A protein surface that mixes nonpolar side chains with positively charged ones poses a double problem: a binder must cover the nonpolar groups while leaving the charges paired or in water. The site considered here, on a hemerythrin-like domain-containing protein from Neisseriaceae, was of this kind. All structures were computed rather than measured, and the effect of each replacement was inferred from the predicted interface.

Target sequence: MSFIQWTLDLATGFDDIDEQHQQLINCINKFYDADQTKDRDLIAKALQELIDCTTDHFHKEEQMLEEAGYHLLEQHKKVHLNFLSRMATYQNRFENGDDIGEELLNLLEGWLFRHIRINDHGYVEPVKKAGIR

Starting minibinder, 85 residues: QSFYLHSGNYSEKETIEIMSMMFSELMKLKKEVLKMRKIDRKLGLRLEKQYDKQFDEFYEFSSNNEISPEIKELALIYLYEIMTQ

In silico complex, binder last:
Amino acid sequence: MSFIQWTLDLATGFDDIDEQHQQLINCINKFYDADQTKDRDLIAKALQELIDCTTDHFHKEEQMLEEAGYHLLEQHKKVHLNFLSRMATYQNRFENGDDIGEELLNLLEGWLFRHIRINDHGYVEPVKKAGIR
Amino acid sequence: QSFYLHSGNYSEKETIEIMSMMFSELMKLKKEVLKMRKIDRKLGLRLEKQYDKQFDEFYEFSSNNEISPEIKELALIYLYEIMTQ
Repeated sequence: MSFIQWTLDLATGFDDIDEQHQQLINCINKFYDADQTKDRDLIAKALQELIDCTTDHFHKEEQMLEEAGYHLLEQHKKVHLNFLSRMATYQNRFENGDDIGEELLNLLEGWLFRHIRINDHGYVEPVKKAGIR
Repeated sequence: QSFYLHSGNYSEKETIEIMSMMFSELMKLKKEVLKMRKIDRKLGLRLEKQYDKQFDEFYEFSSNNEISPEIKELALIYLYEIMTQ
């Protein structure tokens, strides 16, 4: 059973974004699986893949919002930066020997649903009006 | 008992005032969470759960008001600010 499941209420209606969100969920579930093994090499690898997946998605999403002239783009970038900064802090703690799985998984689950349902759904109508998709 | 969840419909002006109060309280609680995580990790985590509950109450309140584009915009701006911390 996956840690996080894709649900239709998460869909923004932008095919590329929705695919990227599903890939992000997949990366989170891979981290969950790795954390359950307690194998530090597997955890490190899954964590780096998750950070890379998140970074790539944020960059692509921000490019779409910039092209659309989204009026809250700078605020959206700040939310993305804050989340990446928190993930980097957890990666550093992990490298220093800490067990970060429970805390990071709680952050990921809580943040993901709020970000998608609030921030990303908040840009849907403005971006559509700008002619994207 | 949450003041923000009990009553029926609010005027547009009342909704704005309530949202401003809830936002201010959330920002204050967020600052306490960040401060306490540095001093007492266990207490910081408990305060963070309280913050999460109040965040959800704010979101529920602001989502249940189908008043105007201006109210929706204000809610989104507040939510961006809270989530940036």

On binder helix 2, D52 and D56 formed salt bridges with target R114, while F55 and Y59 lay against target I118. Helix 3 ran across target L72, V79 and I118, and the binder's last two residues made backbone hydrogen bonds to target N82. Each round modified the best design so far, called the reference, and only improvements were carried forward.

## Round 1: F55D

Predicted binding strength for the F55D variant was far lower than for the reference. The phenylalanine had rested against target R114 and I118; with aspartate, the binder could not be placed reliably. A short carboxylate was probably a poor substitute for that nonpolar surface, even beside an arginine.

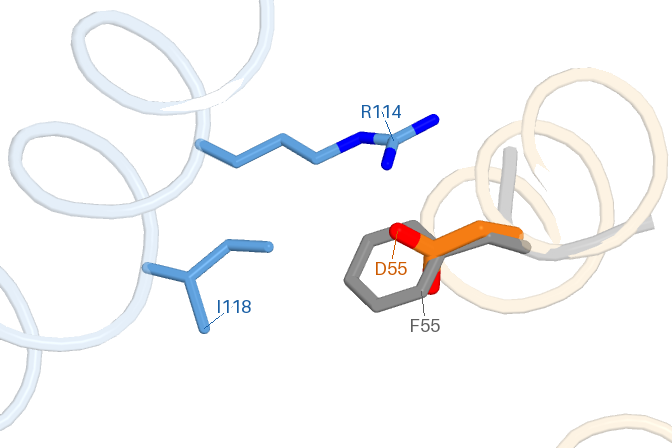
F55D laid onto the reference pose near target R114 and I118, with the old side chain gray, the new one orange and target residues blue. Only one of the repeated predictions is pictured each time, with dashes for its possible hydrogen bonds; a bond that most other predictions lack is treated as absent in the text.

## Round 2: D52K/L76V/T84Y

Following D52K/L76V/T84Y, the modelled complex showed severely impaired binding and no dependable arrangement. Lysine reversed a charge paired with target R114, valine shortened a side chain touching target L72 and G122, and tyrosine added bulk near target K78. Any of these could have contributed.

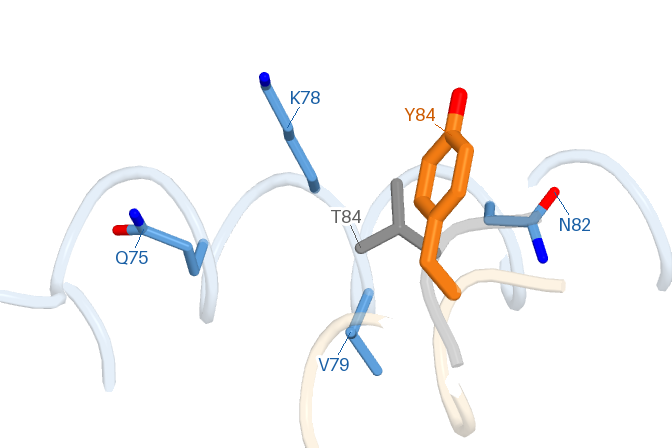
T84Y with target Q75, K78, V79 and N82.

## Round 3: Y51D

According to the prediction, Y51D made the binder far worse at holding the target, and its placement became uncertain. This helix 2 tyrosine had only grazed target R114, so contacts explained little. The ring may instead have supported the binder's own fold.

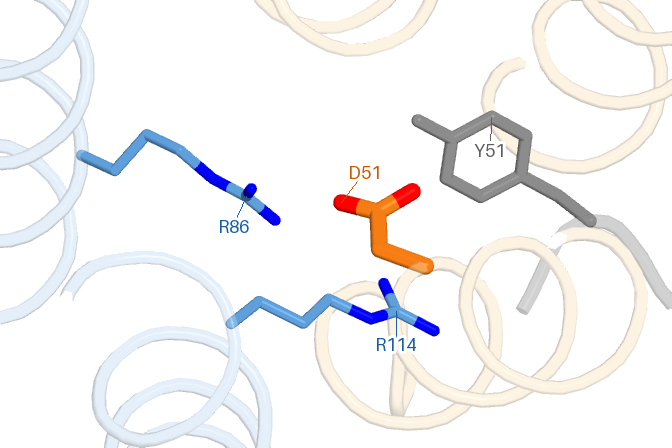
Y51D laid onto the reference pose, with target R86 and R114.

## Round 4: L76I/Y80W/T84R

The computed outcome of L76I/Y80W/T84R was negative for binding. Binder Y80 had hydrogen-bonded to target Y70 and H76; tryptophan packed broadly but made neither bond. Isoleucine lost the packing against target L72 and G122, and arginine lay against target Q75 without the backbone bond to N82. Binder E73 also lost its bond to target H71, suggesting a wider disturbance of helix 3.

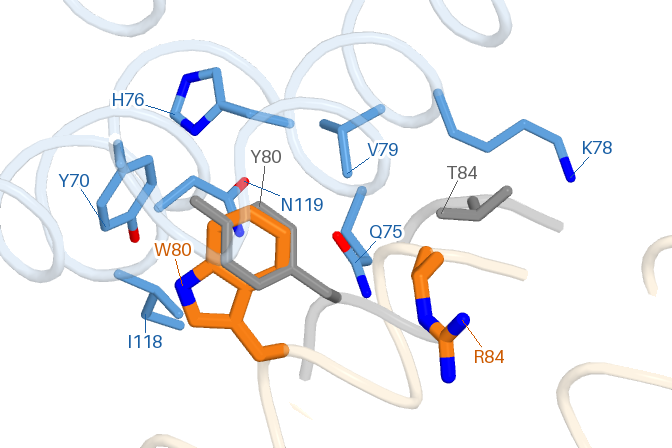
Y80W and T84R with target Y70, Q75, H76, K78, V79, I118 and N119.

## Round 5: R37L/Y80L/T84F

If R37L/Y80L/T84F were made, binding would be expected to weaken. Binder L37, on helix 1, removed a positive charge near target R86 but found no steady partner, and F84 kept the threonine's contacts. Binder L80 lost the tyrosine's hydrogen bonds and its packing against target H76 and V79, a plausible cause that this round did not isolate.

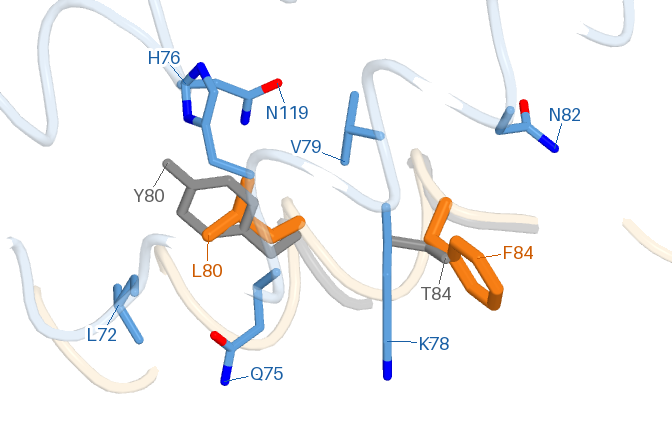
Y80L and T84F with target L72, Q75, H76, K78, V79, N82 and N119.

## Round 6: E17R/R41H/Q85V

Predicted binding strength for E17R/R41H/Q85V seemed level with the reference. Binder positions 17 and 41 had no lasting target contact before or after. The terminal valine gave up a backbone hydrogen bond to target N82, which therefore appeared dispensable.

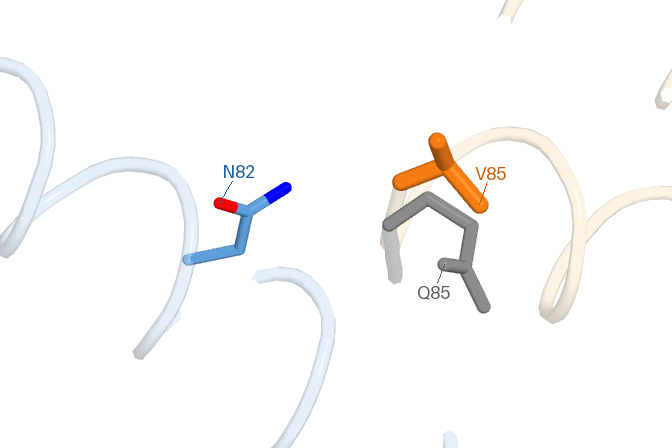
Q85V beside target N82.

## Round 7: Y80F/M83Y/T84M

Following Y80F/M83Y/T84M, predicted binding was greatly impaired, and no reliable complex emerged. Phenylalanine lacked the hydroxyl of binder Y80, tyrosine put a rigid ring where methionine had fitted against target R114, H115 and N119, and position 84 grew longer. Lost hydrogen bonding and crowding were both possible causes.

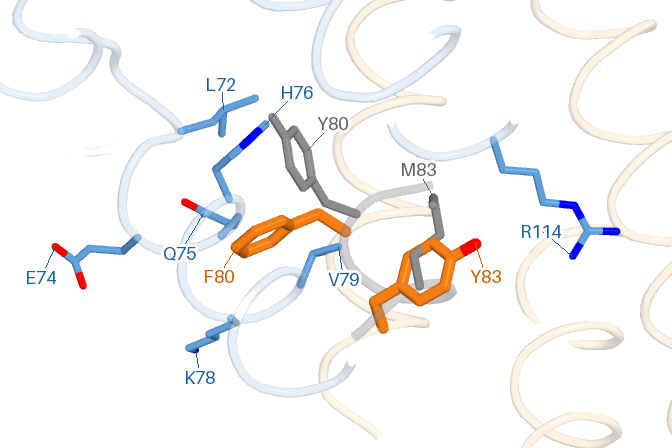
Y80F and M83Y laid onto the reference pose, with target residues including L72, H76, V79 and R114.

## Round 8: D52W

According to the prediction, D52W left the binder about as good at holding the target. The salt bridge to target R114 gave way to packing against G110, W111 and R114, while binder R37 gained a salt bridge to target E103. The gains may have offset the loss.

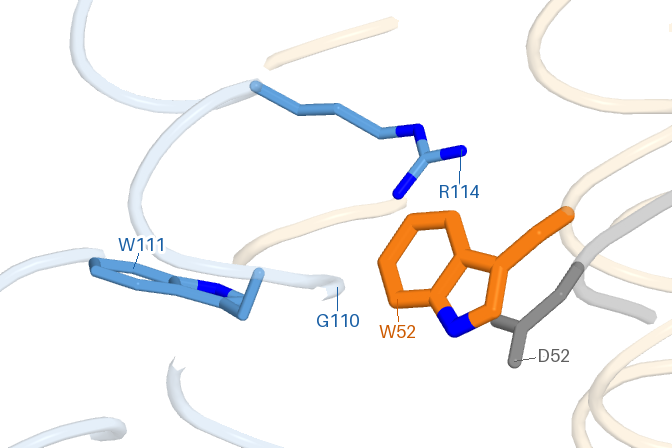
D52W with target G110, W111 and R114.

## Round 9: D52P

The computed outcome of D52P was strongly negative for binding, with no trustworthy placement. Tryptophan had also removed the salt bridge to target R114 without such a cost. Proline, which lacks the amide hydrogen needed within a helix, more likely distorted helix 2.

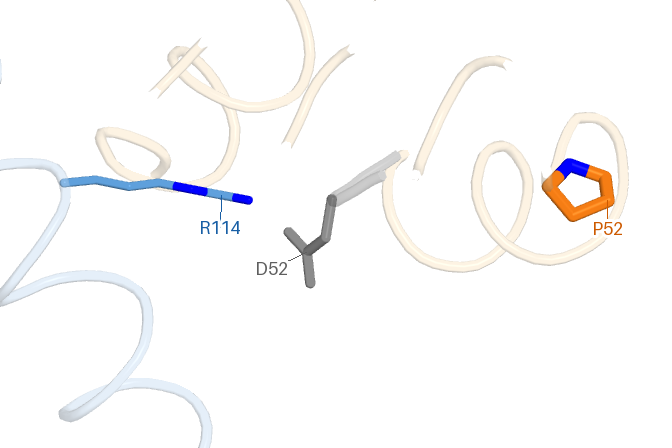
D52P laid onto the reference pose beside target R114.

## Round 10: Y80N

If Y80N were made, the prediction indicated, binding would be compromised. Asparagine formed a hydrogen bond to target N119 but lost those to Y70 and H76, along with the ring's broad packing. This single replacement suggested that a small polar group could not do the tyrosine's work.

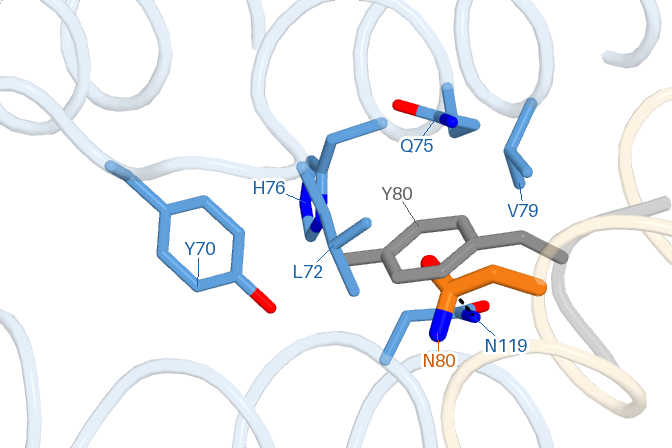
Y80N with target Y70, L72, Q75, H76, V79 and N119.

## Round 11: Y51F

Modelled binding strength for Y51F seemed level with the reference. Either ring only brushed target R114. Together with Y51D, this implied that binder position 51 could spare its hydroxyl but not exchange its ring for a small charged group.

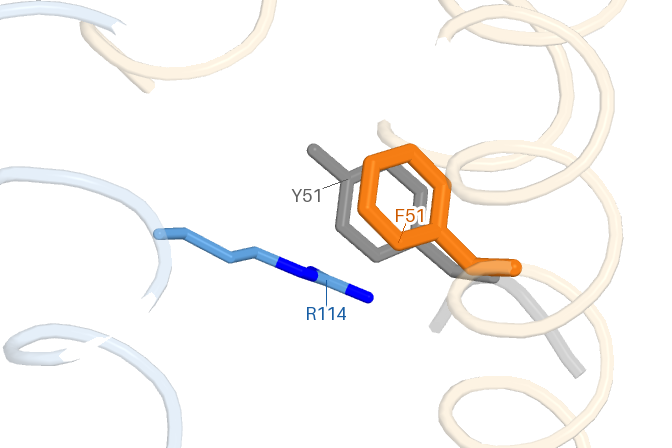
Y51F beside target R114.

## Round 12: L76I/Y80L/Q85N

Following L76I/Y80L/Q85N, the modelled complex showed much poorer binding. Isoleucine kept target G122 but lost L72, leucine again missed target Y70, H76 and V79, and asparagine scarcely reached target N82. Binder M83 also left target N119, so several losses along helix 3 may have accumulated.

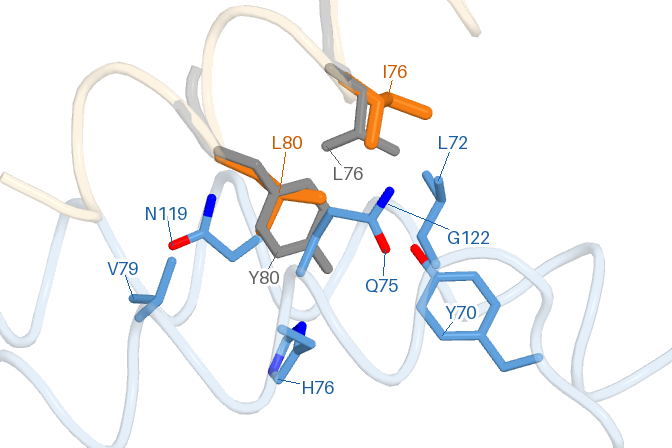
Y80L and L76I with target Y70, L72, Q75, H76, V79, N119 and G122.

## Round 13: E48R/F55V/Y80M

According to the prediction, E48R/F55V/Y80M made the binder much worse at holding the target. Arginine brought a like charge near target R86, and valine no longer reached target I118. Methionine kept the tyrosine's packing partners but not its hydrogen bonds. The effects of these changes could not be separated.

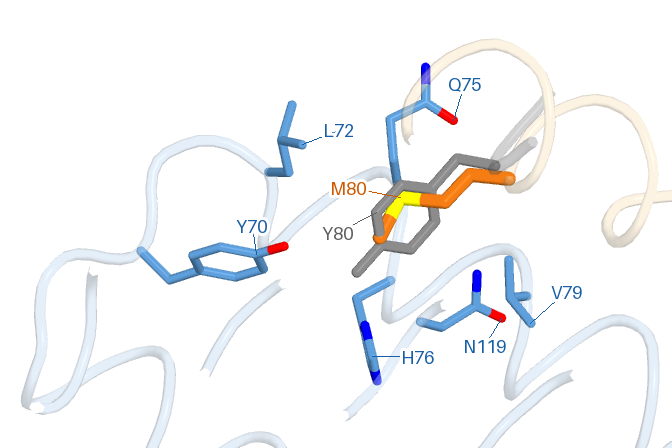
Y80M with target Y70, L72, Q75, H76, V79 and N119.

## Round 14: F55W/M83L/T84M

Computed against the reference, F55W/M83L/T84M was unfavorable for binding. Tryptophan, despite its size, lost target I118, and leucine exchanged target R114, H115 and N119 for V79. Methionine still met target K78 but lacked the backbone bond to N82. Nonpolar character alone apparently did not ensure a fit.

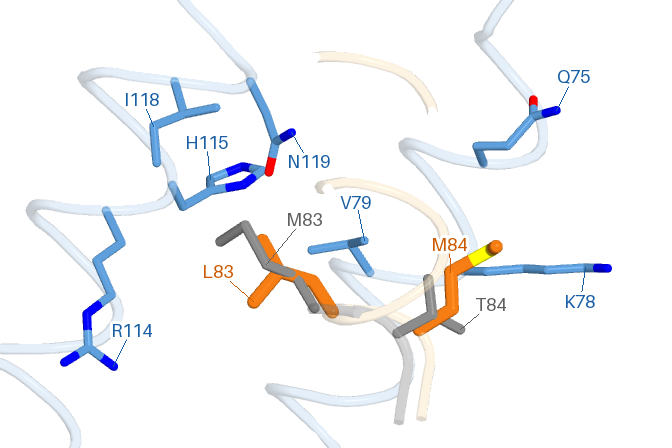
M83L and T84M with target Q75, K78, V79, R114, H115, I118 and N119.

## Round 15: T84A

If T84A were made, binding would be expected to improve. Alanine retained the contact with target K78 and the backbone bond to N82, and added packing against V79. Its small size and preference for helices may have let the end of helix 3 settle more closely. This variant became the reference.

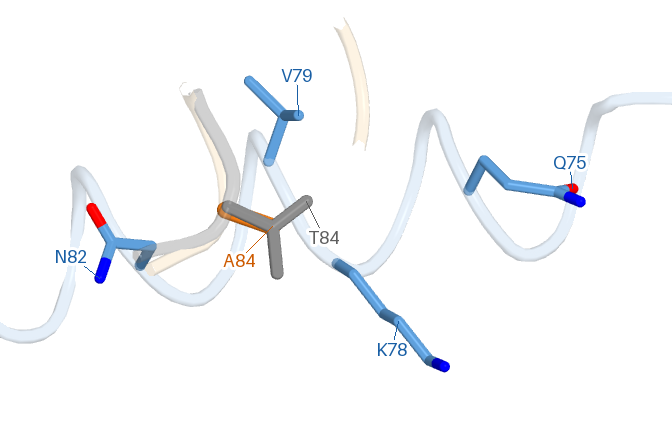
T84A with target Q75, K78, V79 and N82.

## Round 16: L76I

Predicted binding strength for L76I seemed level with the new reference, although firm packing against target L72 dwindled to a light touch. This pointed toward the accompanying replacements as the main liabilities in rounds 4 and 12, though those variants lacked binder A84.

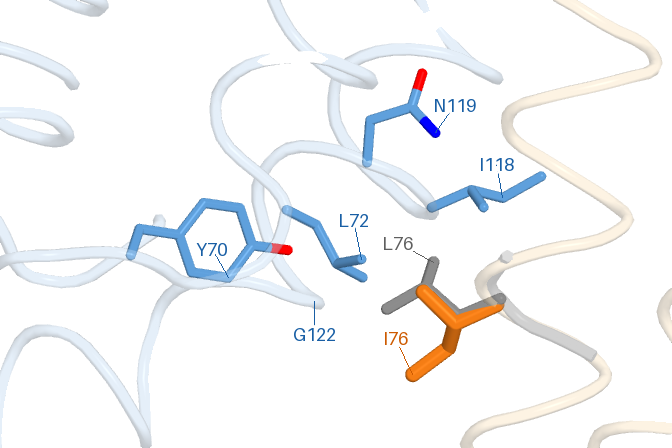
L76I with target Y70, L72, I118, N119 and G122.

## Round 17: L45Q/D52N/L79M

Following L45Q/D52N/L79M, the modelled complex showed improved binding. Glutamine reached target E103, where leucine had made no steady contact. Asparagine lay against target R114 without the former salt bridge and backbone hydrogen bond, and methionine preserved the contact with target I118.

Elsewhere, binder R37, R41 and L76 gained packing against target R86, R93 and I118, respectively, while binder M83 left target R114 and H115, and binder A84 left target V79. No single replacement could be credited, and all three entered the reference.

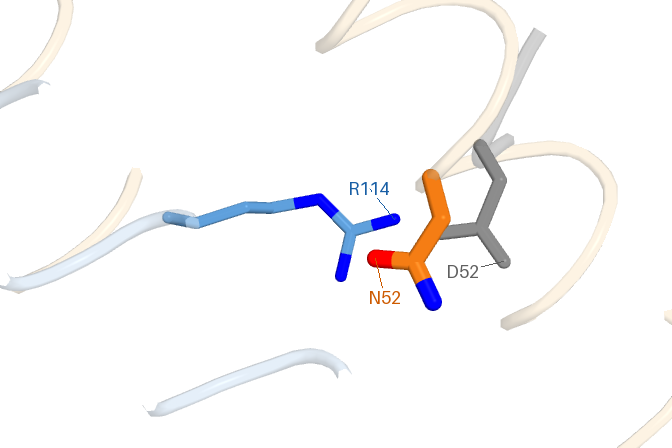
D52N beside target R114.

## Round 18: D56S

According to the prediction, D56S made the binder worse at holding the target. Serine hardly reached target R114, with which aspartate had formed a salt bridge. Binder N52 gained a hydrogen bond to that arginine, but a neutral partner probably could not replace the remaining countercharge.

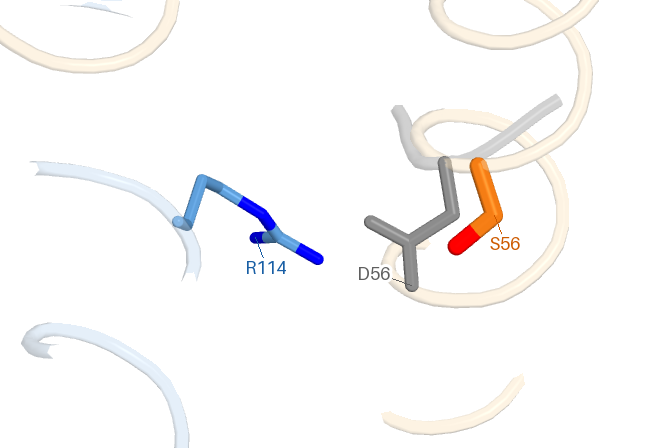
D56S beside target R114.

## What the predictions favored

The best design came from round 17 and carried L45Q/D52N/L79M/T84A. Its predicted binding was far better than that of the starting design, and its interface was modelled with confidence.

Final sequence: QSFYLHSGNYSEKETIEIMSMMFSELMKLKKEVLKMRKIDRKLGQRLEKQYNKQFDEFYEFSSNNEISPEIKELALIYMYEIMAQ

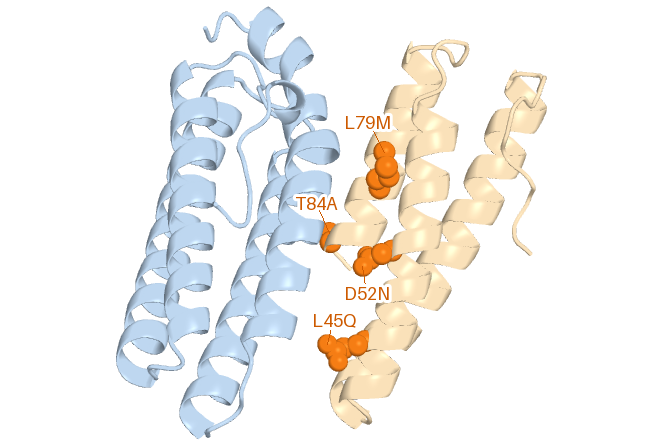
The final complex, with the target pale blue, the binder pale orange and side chains that differ from the start as orange spheres.

On binder helix 3, the predictions favored tyrosine at 80, packing among target L72, Q75, H76, V79 and N119 while hydrogen-bonding to Y70, H76 and the N119 backbone. Nonpolar binder residues L76, I77, M79 and M83 covered target L72, V79 and I118, and binder E73 bonded to target H71. Position 84 favored a small alanine; larger residues there appeared only in combinations, all of which fared worse.

On helix 2, the favored arrangement placed aromatic F55 and Y59 against target I118 and acidic D56 against target R114, with binder E48 pairing with target R86 and binder Q45 meeting target E103. Binder position 51 accepted tyrosine or phenylalanine, and 52 did not need a charge while D56 was present. The predictions argued against aspartate at 51 or 55, proline at 52, removal of the carboxylate at 56, and giving up the tyrosine at 80.